The binder covers a surface of a DUF493 domain-containing protein where a helix lies beside a β-sheet. Its first helix rests on hydrophobic side chains from the target's helix and C-terminal strand, while its fourth lies over the sheet, on a nonpolar patch bordered by lysines and serines.

Target sequence: MSKEQNPEAFYTKLKSQLQDTTLWPAEYLYKFIIKSELNKIAEIEAIFNHLGAVIKTKESSNGKYTSVSINVRMKNPDQVIEKYKEVAKKIEGVISL

Starting binder: NPEEARIRRLLLKLQLFAQQVAPRYGAEFPDVFREIFDLIDRFARENRGTISAESLLALFDDLKEPMEGFSGDAREIFELLIDEEEEEAAQ

Predicted complex (target, then binder):
């Protein structure tokens, strides 16, 4: 099914793409899109604050959604995947890009 | 070259968008997703040499028409992806 609901298959494919396209360590840009709820935005930021990340937020035109963009230097694709998994575990309703 | 890195990032984010958002909204917008990926694929073929900032910004302009086919939450989510990538490309 092209709409894969198996999170490990998603992460395995992403890891392979990151390995094939990037020399690590490298800057990586996360985009987390959620309904605009300040507590969830703060929870996402807290996962990355200790990493020296540059964090920006932007609301959609009607304010219903917020993008949390996080630029951070990552050592390898496994570190990238670990943070996607941490966000998914701790915060519901996040579209992780 | 930095513009090539930006297009690789855009392609990755579009793939992630399709995987994360299409299960929720894909039945409503199959033609829109097809048009967007066709535009990106054509851009990649026509710009196999050096990708310039001007050609990348033109790609973002071309994406605005099929983006109008999204509505509701899917449009708001795609808007956040595309507008931020266009702003970075313009720097």
């Amino acid at each position: 099914m092209s709409k894969e609901q198996n999170p490990e298959a998603f992460y395995t494919k992403l890891k392979s793409q990151l390995q094939d396209t990037t020399l690590w360590p490298a800057e990586y840009l996360y985009k987390f899109i959620i309904k605009s709820e300040l507590n969830k935005i703060a929870e996402i930021e807290a996962i990355f604050n200790h990493l020296g990340a540059v964090i920006k937020t932007k609301e959609s035109s009607n304010g219903k959604y917020t993008s949390v963009s996080i630029n951070v230097r990552m050592k390898n694709p496994d570190q990238v995947i670990e943070k996607y998994k941490e966000v998914a575990k701790k915060i519901e309703g996040v579209i992780s890009l | 070259n930095p513009e090539e890195a930006r297009i690789r990032r855009l392609l990755l984010k579009l793939q992630l968008f399709a995987q994360q958002v299409a299960p929720r909204y894909g039945a409503e917008f199959p033609d829109v997703f097809r048009e967007i990926f066709d535009l990106i694929d054509r851009f990649a073929r026509e710009n196999r040499g050096t990708i310039s900032a001007e050609s990348l910004l033109a790609l973002f302009d071309d994406l605005k028409e099929p983006m109008e086919g999204f509505s509701g939450d899917a449009r708001e989510i795609f808007e956040l992806l595309i507008d931020e990538e266009e702003e970075e490309a313009a720097q």

Every structure and every change in binding described here is a prediction, and none comes from measurement.

Problem: What does leucine 16 to tyrosine, in the first helix, do to the starting binder?

Solution: The calculation strongly favors it, and it becomes the running best. Both side chains lie against the target's Phe10 and Leu97, but the pose shifts, and binder Arg9 leaves target Leu29 for Leu14, Leu18 and Thr22. The broad aromatic ring may fit this hydrophobic surface better.

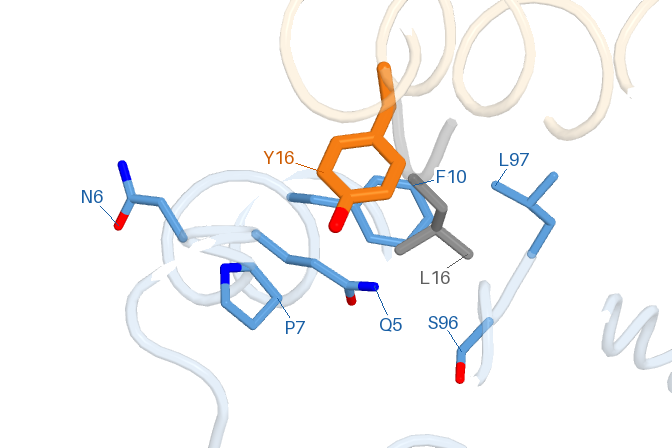
Leucine 16 to tyrosine, with the old binder laid onto the new pose, the old side chain gray, the new one orange, and target residues including Phe10 and Leu97 blue. Only one of the repeated predictions is pictured each time, with dashes for its possible hydrogen bonds; the text goes by what most predictions agree on, which may be fewer bonds.

Problem: With Tyr16 in place, how does the binder fare with arginine 24 to leucine, farther along that helix?

Solution: This is predicted to be strongly damaging. Arginine leans on the target's Glu4 and Gln5, whereas leucine finds no lasting partner. A hydrocarbon probably suits this polar, acidic loop poorly.

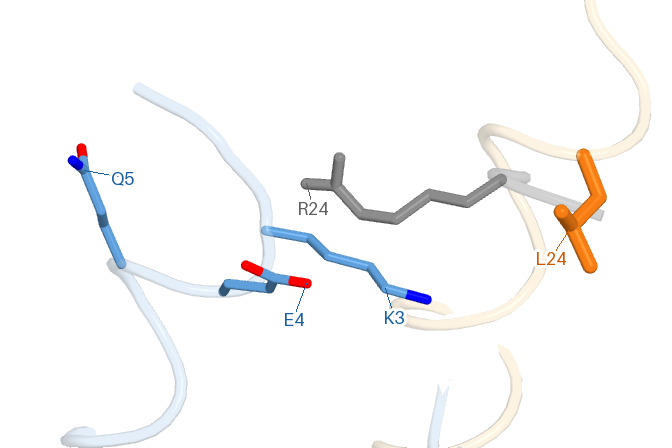
Arginine 24 to leucine, beside target Lys3, Glu4 and Gln5.

Problem: What about a polar replacement, arginine 24 to glutamine?

Solution: The calculation disfavors it. Glutamine hydrogen-bonds to target Gln5 but gives up the contact with Glu4, suggesting that polarity alone cannot replace arginine's reach or positive charge.

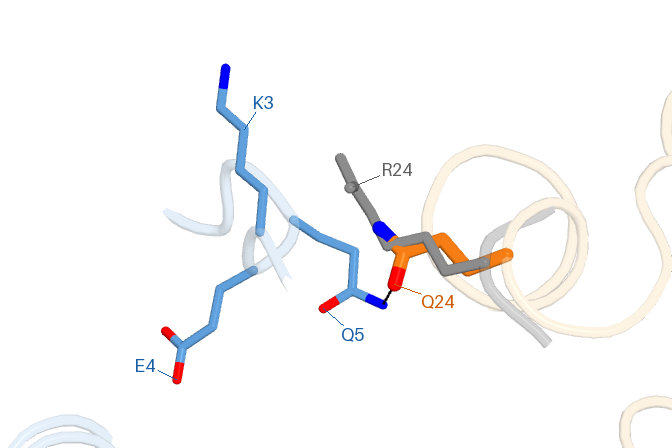
Arginine 24 to glutamine, beside target Lys3, Glu4 and Gln5.

Problem: What follows from leucine 12 to glutamine, in the first helix?

Solution: The mutation is predicted to be highly damaging. Leucine nestles against Phe10, Lys13 and Leu14 of the target's helix, while glutamine only grazes its Gln17. The amide presumably prefers water to this largely nonpolar patch.

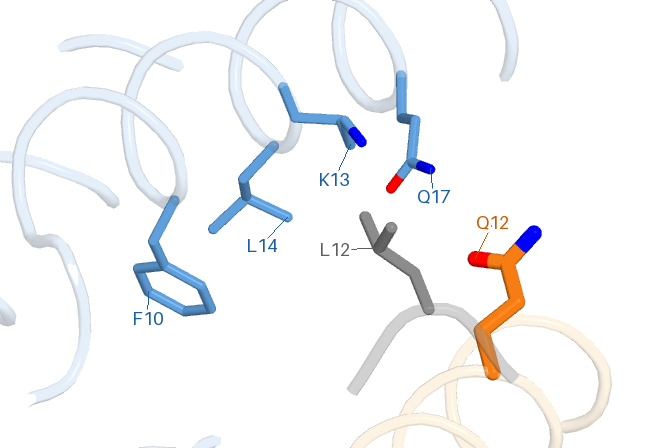
Leucine 12 to glutamine, with target Phe10, Lys13, Leu14 and Gln17.

Problem: Arginine 8 to lysine preserves a positive charge in the first helix. How does it fare?

Solution: It is disfavored by the calculation. Either side chain merely brushes target Gln17, so the local contacts do not explain the result.

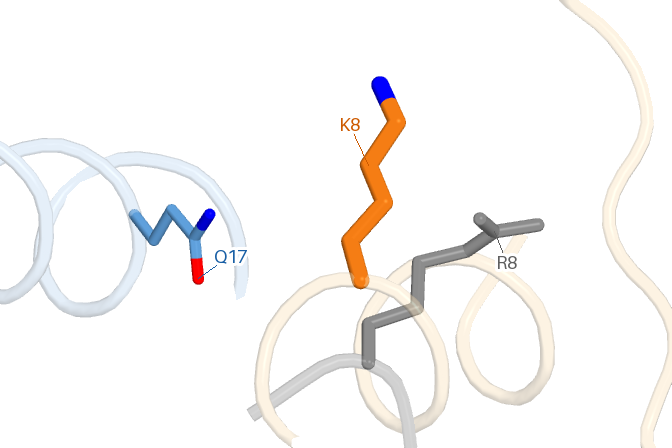
Arginine 8 to lysine, near target Gln17.

Problem: In the fourth helix, what is the effect of glutamate 84 to glutamine?

Solution: This step is predicted to be damaging. Glutamate forms a salt bridge with target Lys31, touches Lys58 and hydrogen-bonds to Ser67, whereas glutamine just rests against Lys31. Their shapes are so similar that the missing negative charge is the likely cause.

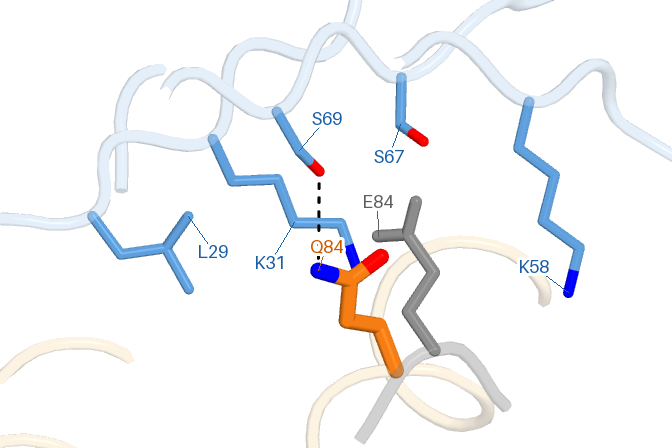
Glutamate 84 to glutamine, with target Lys31, Lys58 and Ser67.

Problem: How does lysine 13 to threonine, in the first helix, compare with the running best?

Solution: The calculation disfavors threonine. Lysine lies along the target's Phe10 and Leu97 and hydrogen-bonds to its Tyr28 and the backbone of its Leu29. Threonine keeps only Leu97, probably being too short to reach the rest.

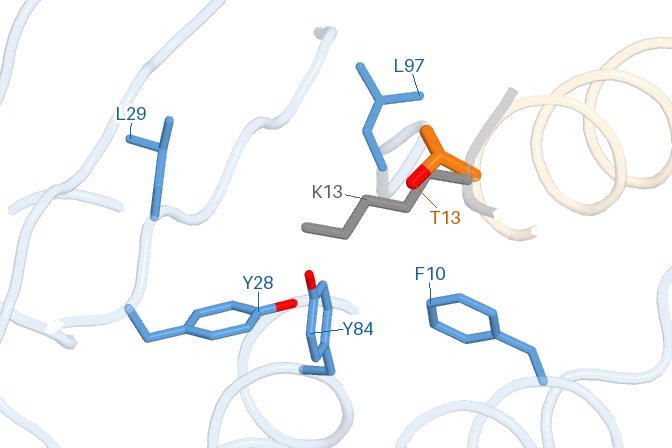
Lysine 13 to threonine, with target Phe10, Tyr28, Leu29 and Leu97.

Problem: Suppose one ring replaces another, tyrosine 16 to histidine. What happens?

Solution: The exchange is predicted to be damaging, so tyrosine stays. Histidine still meets target Phe10 but loses Leu97. Its smaller, more polar ring may cover the hydrophobic surface less well.

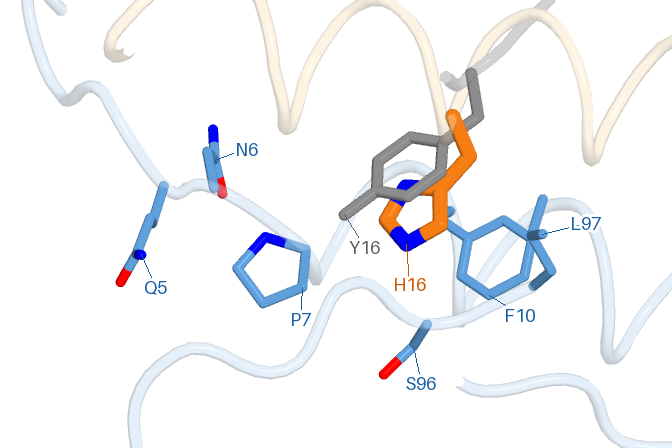
Tyrosine 16 to histidine, with target Pro7, Phe10, Ser96 and Leu97.

Problem: What comes of arginine 24 to valine?

Solution: Valine is disfavored by the calculation. It only skims target Lys3, Glu4 and Gln5, where arginine lies against the latter two. All three replacements are shorter and uncharged, which may account for their cost, though not for leucine faring worst.

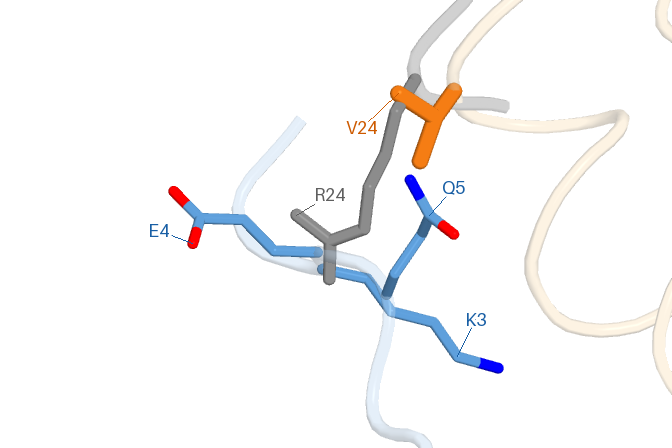
Arginine 24 to valine, beside target Lys3, Glu4 and Gln5.

Problem: Isoleucine 77 to valine removes one carbon from the fourth helix. Does it matter?

Solution: The calculation strongly disfavors it. Both residues touch the target's Ile33, Tyr65 and Ile95, so the partners alone do not explain so large an effect. Valine may fill the space less snugly, and elsewhere binder Phe17 loses target Ile95.

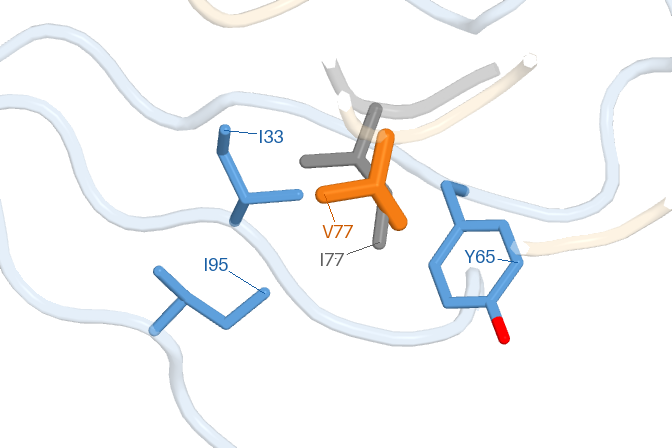
Isoleucine 77 to valine, among target Ile33, Tyr65 and Ile95.

Problem: Next door, what does glutamate 76 to tyrosine do?

Solution: It is predicted to be damaging. Tyrosine stays against the target's Ser60 and Asn62 but lacks glutamate's hydrogen bonds to them. This polar loop seems better served by a carboxylate than by a bulky ring.

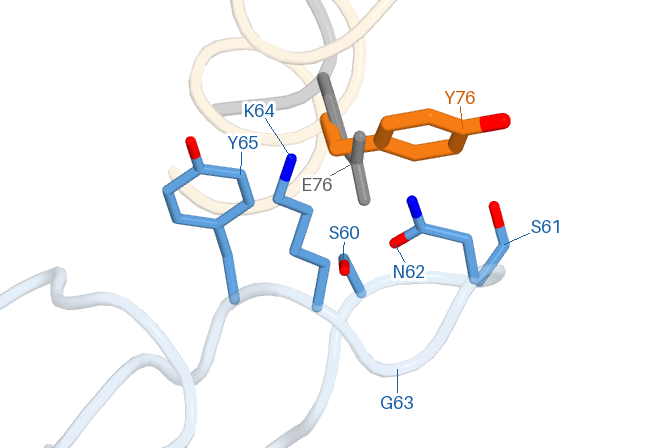
Glutamate 76 to tyrosine, beside target Ser60 through Tyr65.

Problem: In the first helix, how does glutamine 20 to phenylalanine turn out?

Solution: The calculation disfavors this step. Glutamine has only glancing contact with target Glu4, Gln5 and Asn6, and phenylalanine settles against nothing on the target. The ring may simply be left exposed in polar surroundings.

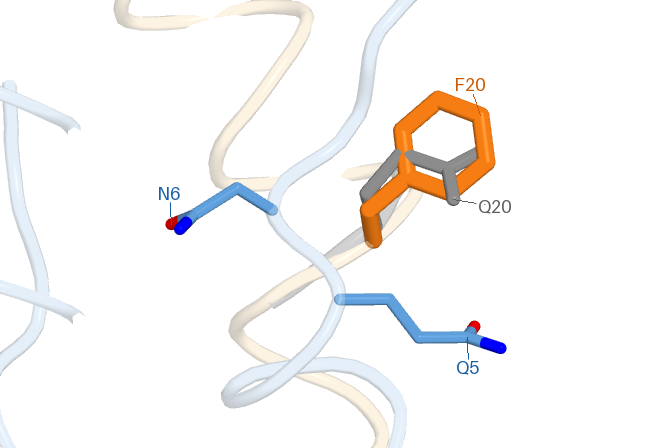
Glutamine 20 to phenylalanine, near target Gln5 and Asn6.

Problem: One turn farther along, what about proline 23 to arginine?

Solution: This is predicted to be advantageous, and it joins Tyr16 in the running best. Proline has no stable contact with the target, whereas arginine reaches target Glu4 and forms a salt bridge. The charge pairing may help, as may removing a proline from a helix.

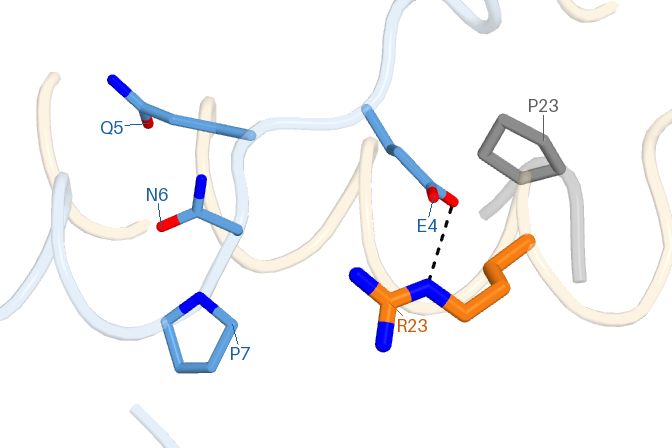
Proline 23 to arginine, with target Glu4, Gln5, Asn6 and Pro7.

Problem: How does this new running best respond to glutamate 85 to phenylalanine, in the fourth helix?

Solution: The mutation is disfavored by the calculation. A salt bridge with target Lys31 gives way to nonpolar contact with Leu97, which apparently does not repay the loss.

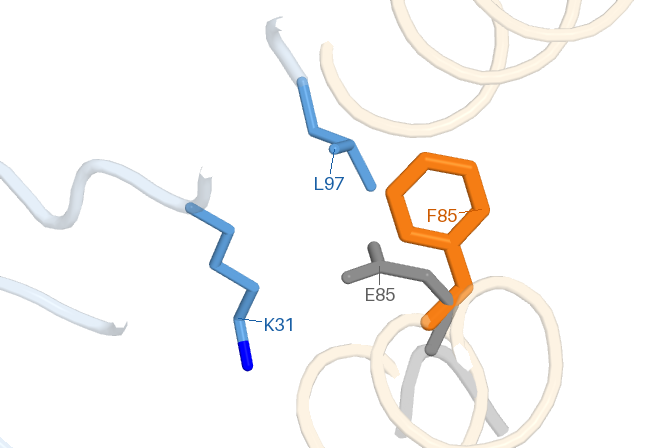
Glutamate 85 to phenylalanine, with target Lys31 and Leu97.

Problem: Glutamine 19 to glutamate adds a negative charge to the first helix. With what result?

Solution: It is predicted to be tolerated, with no clear change, so the running best keeps glutamine. Neither residue holds on to the target in this comparison, which probably explains the indifference.

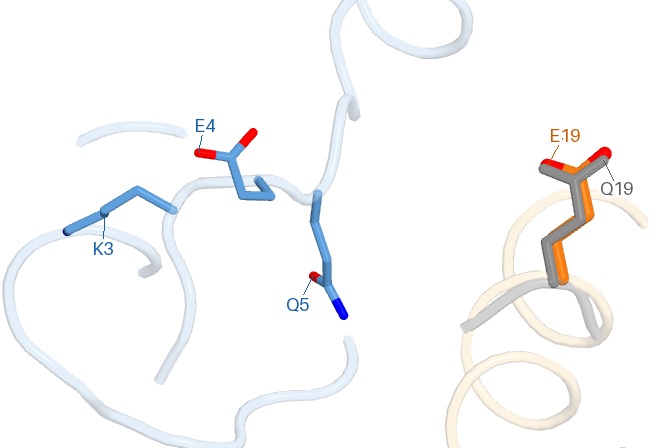
Glutamine 19 to glutamate, with target Lys3, Glu4 and Gln5.

Problem: What happens with leucine 81 to glycine, in the fourth helix?

Solution: The calculation favors it, and it enters the running best. Leucine sits against target Ile33 and Leu97, which glycine hardly reaches. However, binder Leu80 now meets Ile33, binder Glu85 meets Leu97, and the backbone of binder Glu84 hydrogen-bonds to target Lys31. Glycine usually destabilizes a helix, but here the loss of bulk may let its neighbors settle closer.

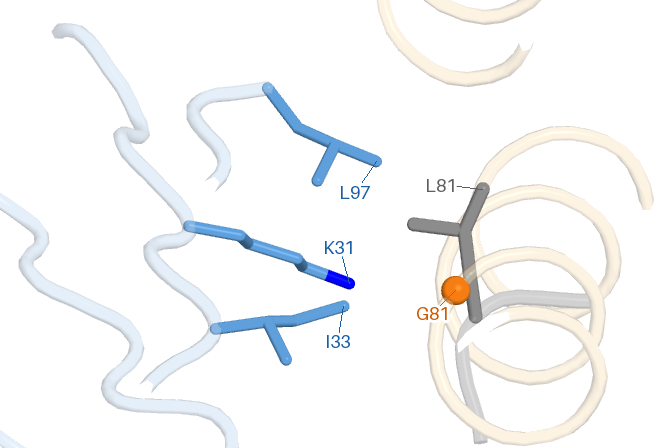
Leucine 81 to glycine, with target Lys31, Ile33 and Leu97.

Problem: With Gly81 in the binder, what is the effect of lysine 13 to methionine?

Solution: The change is predicted to be neutral, and lysine stays. Methionine gives up the hydrogen bonds to target Tyr28 and Leu29, keeps Leu97 and adds Phe10. Taken with threonine, this suggests that length matters more here than charge.

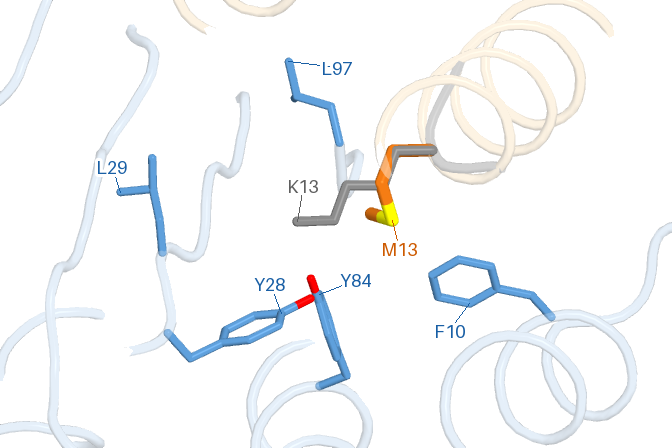
Lysine 13 to methionine, with target Phe10, Tyr28, Leu29 and Leu97.

The best design overall combines leucine 16 to tyrosine, proline 23 to arginine and leucine 81 to glycine, and the calculation strongly favors it over the start.

Final binder: NPEEARIRRLLLKLQYFAQQVARRYGAEFPDVFREIFDLIDRFARENRGTISAESLLALFDDLKEPMEGFSGDAREIFELGIDEEEEEAAQ

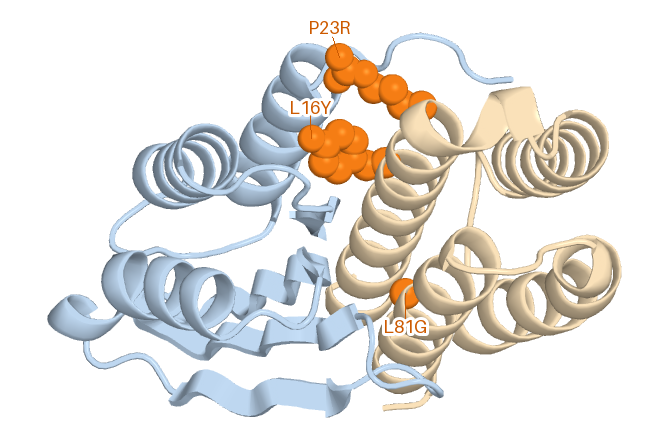
The final complex, with the target pale blue, the binder pale orange and the side chains that differ from the start as orange spheres.

What, then, does this target want? On the binder's first helix, the predictions favor a hydrophobic leucine at 12 and a large aromatic at 16, both against target Phe10, with a long side chain at 13 beside target Leu97. They also favor arginines at 23 and 24, though the partners vary: in the final model, Arg23 has no persistent contact, and Arg24 hydrogen-bonds to the backbone of target Gly93 and Val94.

On the fourth helix, the predictions favor isoleucine at 77 against target Tyr65 and Ile95, and glycine over leucine at 81. Binder Leu80 spreads across the sheet, although no step tests it. Around this center, glutamates are preferred at 76, for the target's Ser60 and Asn62, and at 84 and 85, near its Lys31. The predictions argue against shortening binder positions 13, 24 or 77, putting a polar residue at 12, exchanging arginine for lysine at 8, neutralizing 84, or placing aromatic rings at 20, 76 or 85.